User: The target is a DUF2963 domain-containing protein from Candidatus Phytoplasma sp. AldY-WA1, possibly a single domain: MKFKKHTRKHGYKIIEEYNSNNQLIKQTTYYTDDKTIWYITEYNEHGKLIKETTYNFDGTINCIKEFNEDKKIIKKTCYYFNYKTI

The starting nanobody, numbered sequentially rather than by an antibody scheme, is: QVQLVESGGGLVQTGDSLRLSCAASGRTLYESDLGWFRQAPGKERELVAAITSYTGSTYYADFAKGRFTISRDNAKNMLYLRMSSLKPEDTAVYYCAADNPDLPFNPEKLYDYWGQGTQVTVSS

Modelled complex:
């Protein structure tokens, strides 16, 4: 990892991590509190999406998706949680 | 193909409660992450509440905490937003949104499918 960059898209905080060749390798997107991770996307050294992790509000993992070169899911690991009633 | 249709909006008084519904067609919602957004005139669209697909974990914007409840009914293919203690500043068009679980996240869209919106007007 060479450096991190803080950006915003539509008001949402995004931290981007780059390798020594200035290629994006990781992107972290936050909910509107700028602290709760919404999800993380990871890329290989060729700029290809390889992994996406979606998080619950308490910081635990909801789902991990792994992708092939055509952006198709090849593995999905999801964790169940009790439905919260109104 | 995929359609989201909000309902339950209207004109209400300060302090009232209201339940918004979002009916989906063309796709089942049970694997989708879902959210409610709102947009007041002259303002950017903002997240109200979100609910995850598998864990059912919920997130609320600060203005919604303690007053609004997001829920889903996968059997009916429905998303709900129960709003209580409504204030004039809650006046906005409310939108439901759903991702396509087969596509990667797109930070420009946040969600892949959006409804047309339902107006909520809260008088003083």
């Amino acid at each position: 990892m060479k450096f991190k960059k803080h950006t915003r898209k539509h008001g949402y905080k995004i931290i981007e991590e780059y390798n020594s060749n200035n290629q994006l390798i990781k992107q972290t997107t936050y909910y509107t509190d700028d602290k709760t991770i919404w999800y993380i996307t990871e890329y290989n050294e060729h700029g290809k999406l390889i992994k996406e992790t979606t998080y619950n509000f308490d910081g635990t993992i909801n789902c991990i998706k792994e992708f092939n070169e055509d952006k198709k899911i090849i593995k999905k690991t999801c964790y169940y949680f009790n439905y919260k009633t109104i | 193909q995929v359609q989201l249709v909000e309902s339950g909006g209207g004109l209400v008084q300060t302090g009232d409660s209201l339940r918004l519904s979002c009916a989906a067609s063309g796709r089942t919602l049970y694997e989708s992450d879902l959210g409610w957004f709102r947009q007041a005139p002259g303002k950017e669209r903002e997240l109200v509440a979100a609910i995850t697909s598998y864990t059912g974990s919920t997130y609320y914007a600060d203005f919604a905490k303690g007053r609004f409840t997001i829920s889903r009914d996968n059997a009916k293919n429905m998303l709900y937003l129960r709003m209580s203690s409504l204030k004039p500043e809650d006046t906005a068009v409310y939108y439901c949104a759903a991702d396509n679980p087969d596509l990667p996240f797109n930070p420009e869209k946040l969600y892949d499918y959006w409804g047309q919106g339902t107006q909520v007007t809260v008088s003083s």

Where does it sit?

Reply: Across the target's strands and adjoining loops. CDR2 lies by target Y31, N56, F57 and N62, while CDR3 reaches target K9, Y12, W38 and E52. All structures and outcomes here are predictions, with no affinity measurements behind them. Each trial mutates the parent, the best design so far.

User: In CDR3, P107 rests against target K9. Is binding gained or reduced with P107S?

Reply: Gained, by prediction, so S107 enters the parent. Serine only grazes target K9, H10, I14 and Q27. Binder S53 gains hydrogen bonds to target N62, while binder E31 loses a salt bridge to target K76. Removing proline's rigidity may let the loop settle differently.

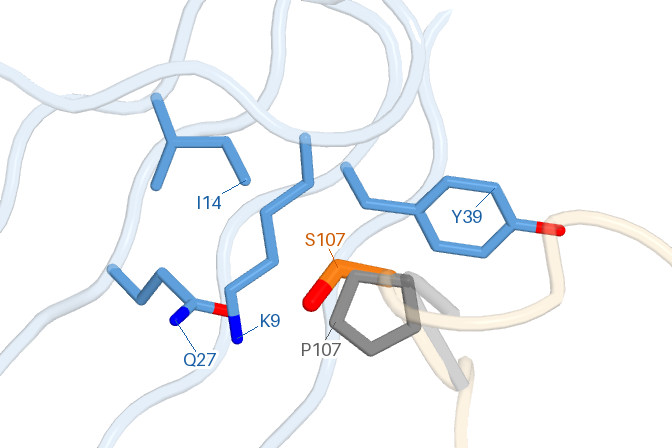
P107S beside target K9, I14, Q27 and Y39, with the old side chain gray, the new orange and target residues blue. The close-ups each come from a single predicted structure, whose polar contacts are dashed; some don't hold up in repeat predictions, and the text doesn't count them.

User: Evaluate S107L, replacing that lightly touching serine: better binder, worse binder, or equivalent?

Reply: A worse binder in the model. Leucine presses against target K9 and I14, but CDR2 loses hydrogen bonds to target N62. Extra bulk here may shift the whole nanobody.

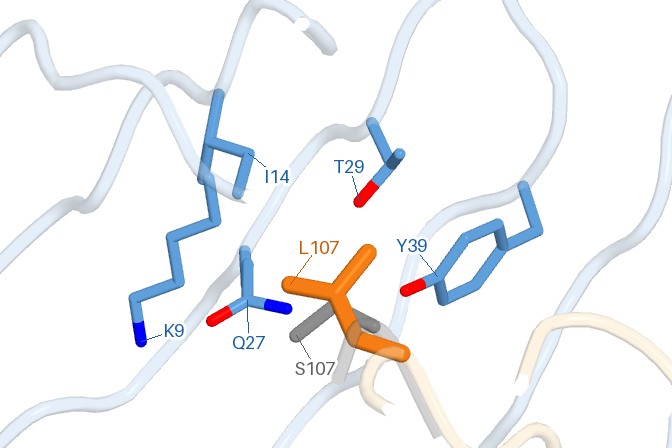
S107L with target K9, I14, Q27, T29 and Y39.

User: L110 in CDR3 nestles against target H10, Y12 and W38. Verdict on L110Q?

Reply: Predicted to be detrimental. Of those three, glutamine keeps only Y12. A polar amide probably suits this aromatic patch less well than leucine does.

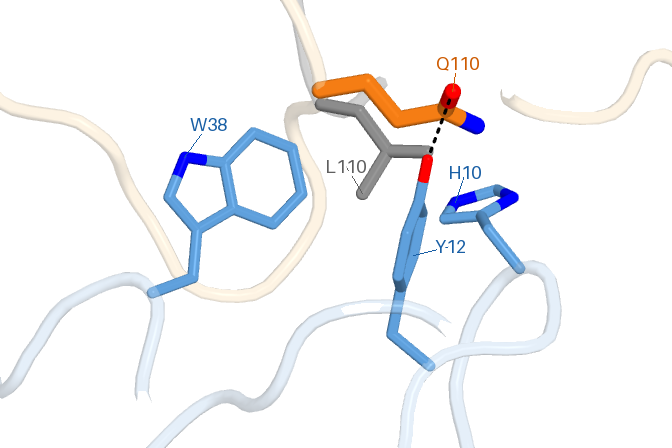
L110Q with target H10, Y12 and W38.

User: Y30 in CDR1 brushes target Y80, and I51 in CDR2 has no lasting contact. E108 in CDR3 forms a salt bridge with target K9 and a backbone hydrogen bond to target H10. Is binding gained or reduced with Y30S, I51L and E108W?

Reply: Greatly reduced, the prediction says. Neither S30 nor L51 holds a contact. Tryptophan lies against K9 and keeps the backbone bond, but cannot pair charges. The lost salt bridge is a plausible cause, though no mutation is isolated.

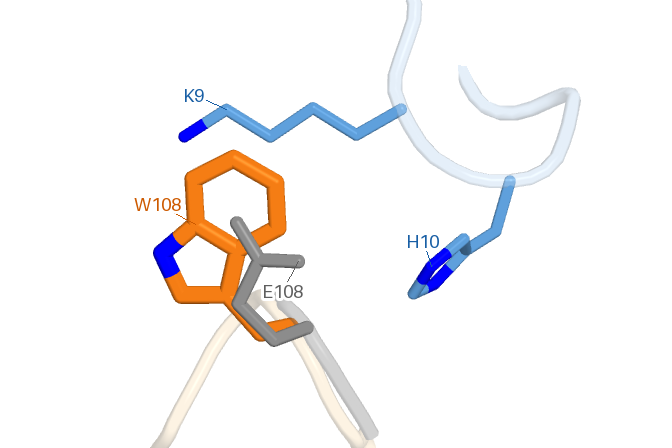
E108W with target K9 and H10.

User: F105 in CDR3 touches target T29, W38 and Y39, and its backbone bonds to target E52. How does F105H compare?

Reply: It is a better predicted binder and becomes the parent. Histidine keeps W38, Y39 and the backbone bond, and adds a side-chain hydrogen bond to E52. Binder S107 also gains a backbone bond to target Y39. A ring that can donate a hydrogen bond likely suits a spot lined by aromatics and a carboxylate.

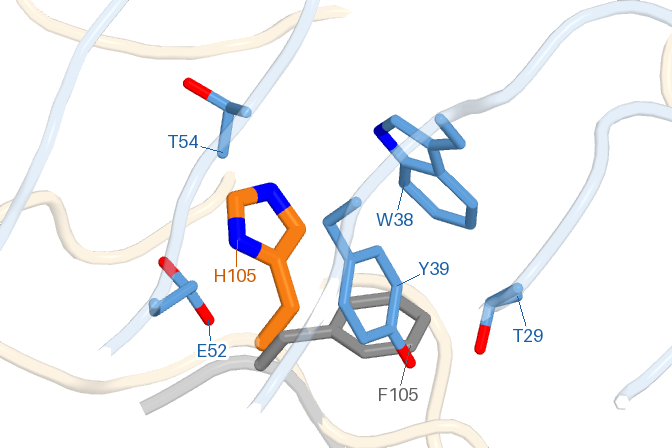
F105H with target T29, W38, Y39, E52 and T54.

User: Y111 in CDR3 leans on target W38. Verdict on Y111I?

Reply: Detrimental, as modelled. Isoleucine makes no lasting target contact, probably because it lacks the reach and flat face of tyrosine.

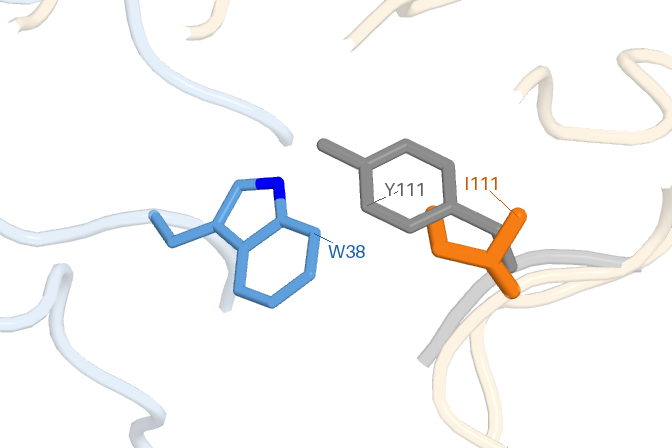
Y111I with target W38.

User: In CDR2, T52 and S57 both sit against target N56 and F57, each making a hydrogen bond. E108 pairs with target K9. Is binding gained or reduced with T52F, S57E and E108L?

Reply: Predicted binding is sharply reduced, and no reliable bound arrangement emerges. Larger residues may crowd the target loop, and leucine cannot form the salt bridge, but their effects can't be separated.

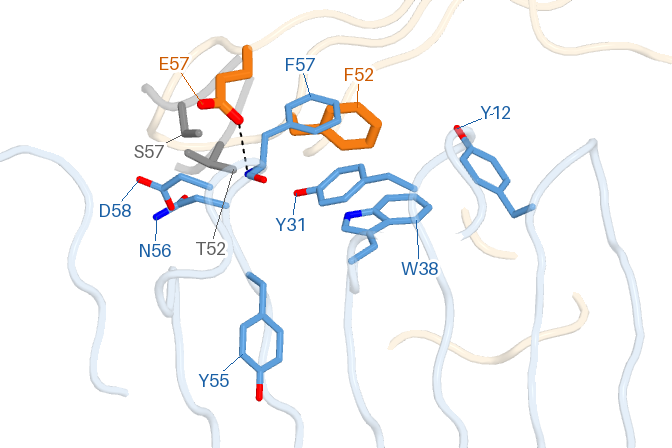
T52F and S57E with target Y31, N56, F57 and D58.

User: Y54 in CDR2 covers target C63, C78 and Y80. S57 bonds to the backbone of target F57, and L110 sits on the aromatic patch. Evaluate Y54L, S57P and L110T.

Reply: A far worse binder by prediction, with its placement uncertain. Proline lacks serine's hydroxyl and the other two shrink nonpolar surfaces, so any of them could contribute.

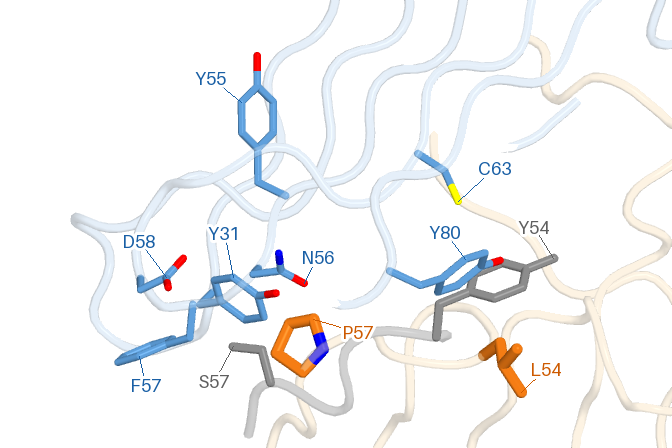
S57P and Y54L with target N56, F57, C63 and Y80.

User: Verdict on L110P, replacing the leucine against target H10, Y12 and W38?

Reply: Neutral in the model, so the parent keeps leucine. Proline touches all three residues, suggesting that another compact, nonpolar side chain can do the job.

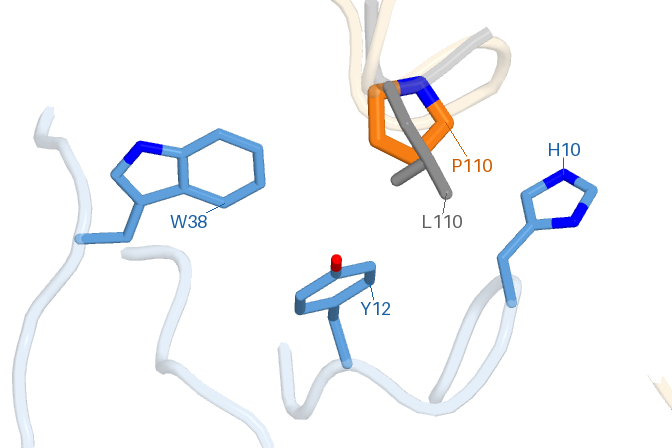
L110P with target H10, Y12 and W38.

User: Y59 in CDR2 lies against target Y31, D33 and F57, with hydrogen bonds to target T32 and the D33 backbone. Is binding gained or reduced with Y59R?

Reply: Heavily reduced, as computed. Arginine gains a salt bridge with target D33 and a hydrogen bond to target T36, but loses Y31 and both original bonds. An exposed charge pair apparently cannot replace a well-seated ring and hydroxyl.

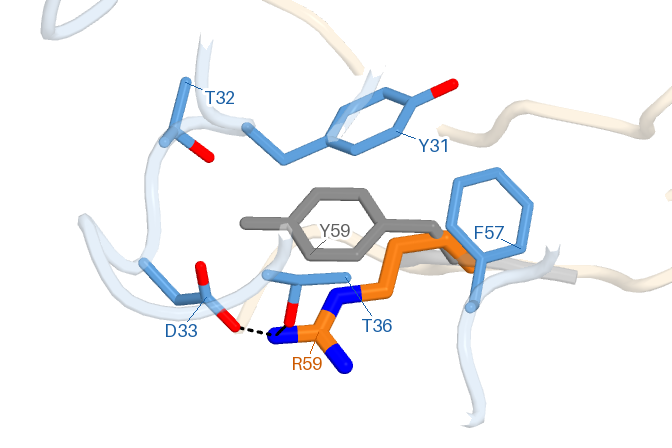
Y59R with target Y31, T32, D33, T36 and F57.

User: T55 in CDR2 hydrogen-bonds to target N56 and touches target Y80 and F81. The S107 backbone bonds to target Y39, and Y111 meets target W38. Evaluate T55D, S107L and Y111I.

Reply: A much worse predicted binder. Aspartate merely skims F81, and isoleucine loses W38. Leucine reaches target K9, I14 and W38, but binder E108 and L110 lose their contacts with target H10. S107L and Y111I each hurt alone earlier, so the share of T55D is unknown.

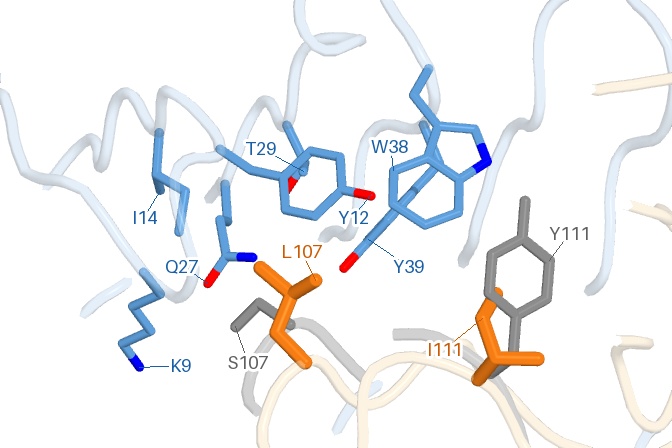
S107L and Y111I with target K9, I14, W38 and Y39.

User: With H105 in the parent, L110 still contacts target H10, Y12 and W38. Verdict on L110Q in this background?

Reply: Strongly detrimental by prediction, with no dependable docking. That again suggests the patch wants a nonpolar partner, though no contacts are available to explain the larger drop.

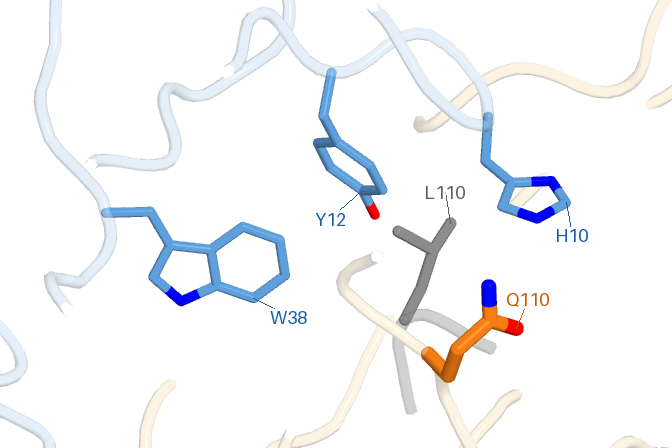
L110Q with target H10, Y12 and W38.

User: In CDR1, Y30 now rests on target Y80, and binder D33 grazes target W38, T54 and N62. L110 holds its usual patch. Is binding gained or reduced with Y30F, D33E and L110F?

Reply: Reduced, in the model. E33 hydrogen-bonds to target Y31 and W38, but F30 loses Y80 and F110 loses W38. The losses may outweigh the new bonds, though no single mutation can be blamed.

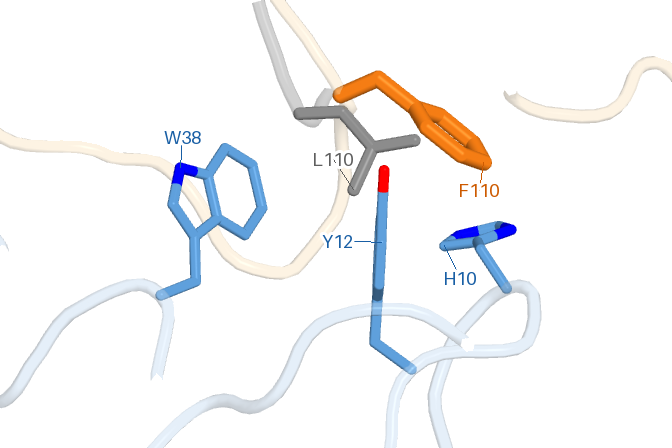
L110F with target H10, Y12 and W38.

User: A50 in CDR2 lightly touches target Y31 and F57. Evaluate A50Y.

Reply: Predicted to be a far worse binder. Tyrosine meets target Y31 and hydrogen-bonds to target W38, but contacts shift across CDR2: binder T55 loses target Y80, and binder Y59 no longer lies against target D33. The ring probably wedges into too small a space.

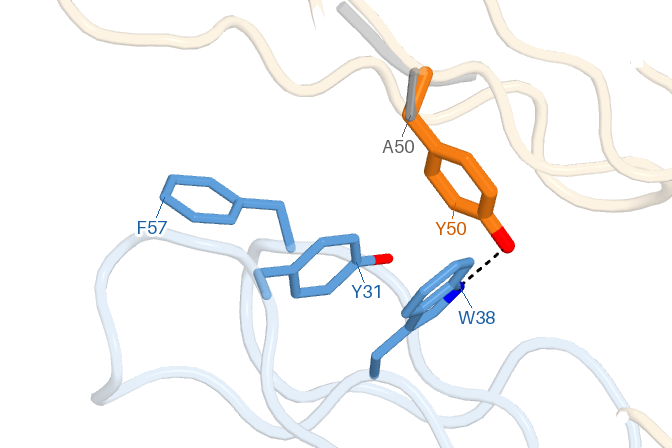
A50Y with target Y31, W38 and F57.

User: S53 in CDR2 bonds to target N62 through both backbone and side chain. D99 and N100 in CDR3 have no stable target contacts. Verdict on S53A, D99N and N100D?

Reply: Beneficial by prediction, and all three pass into the parent. A53 keeps the backbone bond, N99 brushes target W38, and D100 stays clear. Framework L47 now touches target Y12. Moving the charge might reshape CDR3, but the contacts don't clearly explain the gain or single out a mutation.

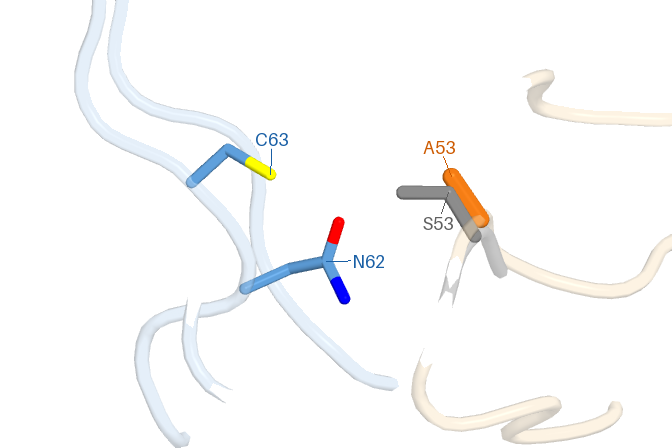
S53A with target N62 and C63.

User: L110 still sits against target H10, Y12 and W38. Is binding gained or reduced with L110F alone?

Reply: Reduced, as modelled. Phenylalanine touches all three, but binder L47 loses target Y12. The larger ring may hold the framework away from the patch.

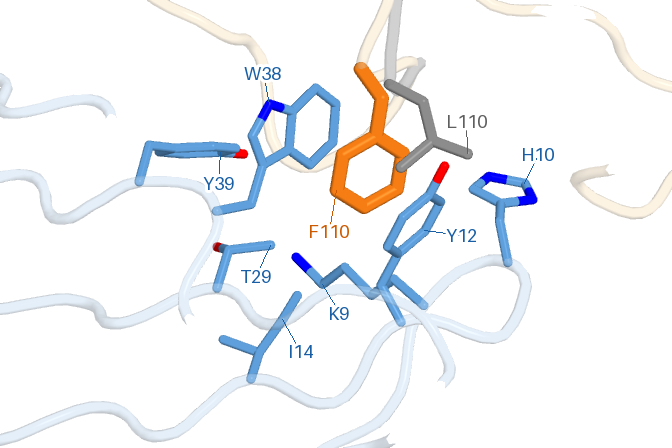
L110F with target H10, Y12, W38 and their neighbors.

User: Y54 touches target C63 and C78 and hydrogen-bonds to target K76. Y59 grips target Y31, T32, D33 and F57, and L110 is unchanged. Evaluate Y54L, Y59N and L110T.

Reply: A worse binder, computationally. L54 reaches target C78 and Y80 without the K76 bond, N59 keeps only F57, and T110 loses target W38. All three side chains shrink, so the cost may be shared.

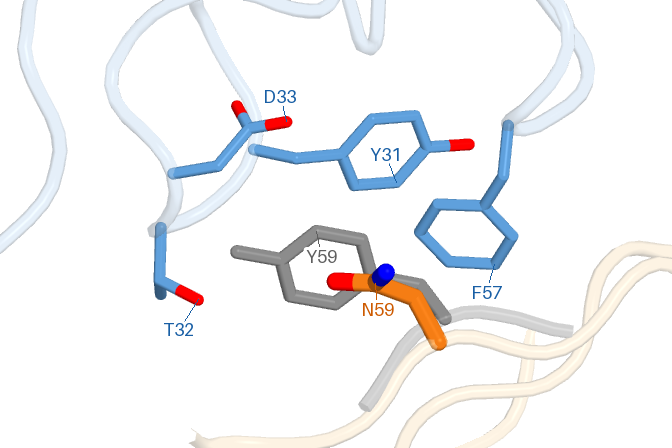
Y59N with target Y31, T32, D33 and F57.

User: A50 now rests against target Y31, and the A53 backbone bonds to target N62. H105 meets target W38 and Y39 and bonds to target E52. Verdict on A50S, A53G and H105Y?

Reply: Detrimental, by prediction. Serine only skims Y31, while glycine keeps the backbone bond. Tyrosine retains the aromatic contacts and adds target T54, but loses the side-chain bond to E52. That loss may matter, although the mutations are not separated.

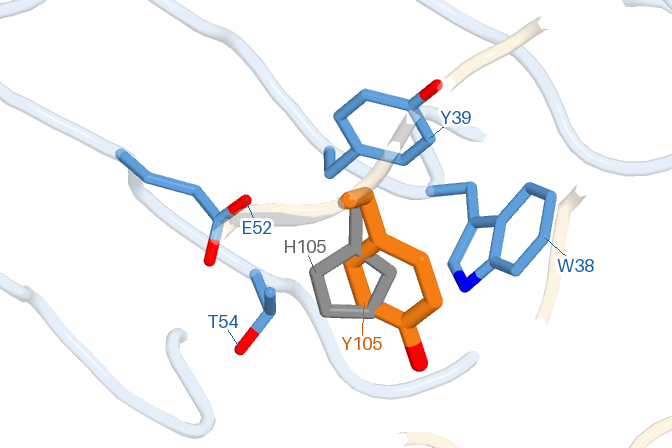
H105Y with target W38, Y39, E52 and T54.

User: Which design is best overall?

Reply: The one carrying S53A, D99N, N100D, F105H and P107S, which is predicted to bind far better than the start, with a confidently modelled interface: QVQLVESGGGLVQTGDSLRLSCAASGRTLYESDLGWFRQAPGKERELVAAITAYTGSTYYADFAKGRFTISRDNAKNMLYLRMSSLKPEDTAVYYCAANDPDLPHNSEKLYDYWGQGTQVTVSS

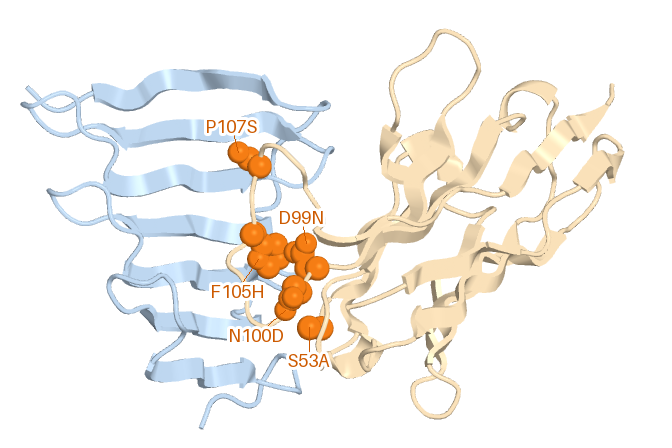
The final complex, with the target pale blue, the binder pale orange and side chains that differ from the start as orange spheres.

User: What does this target want from a binder?

Reply: In CDR3, the predictions favor histidine at 105, beside target W38, Y39 and E52, and a small serine at 107. Position 110 prefers compact, nonpolar leucine or proline against target H10, Y12 and W38, while tyrosine at 111 reaches W38. An acidic 108 facing target K9 looks useful, though it changes only in combinations.

In CDR2, they favor a small residue at 50 and tyrosine at 59 against target Y31, T32, D33 and F57. With less certainty, they support tyrosine at 54 over target C63 and C78, and small hydroxyl-bearing residues at 55 and 57 beside target N56 and F57.

They disfavor bulk at 50 and 107, glutamine or phenylalanine at 110, and replacing Y59 with arginine or Y111 with isoleucine. A new contact often fails to pay when existing ones are lost.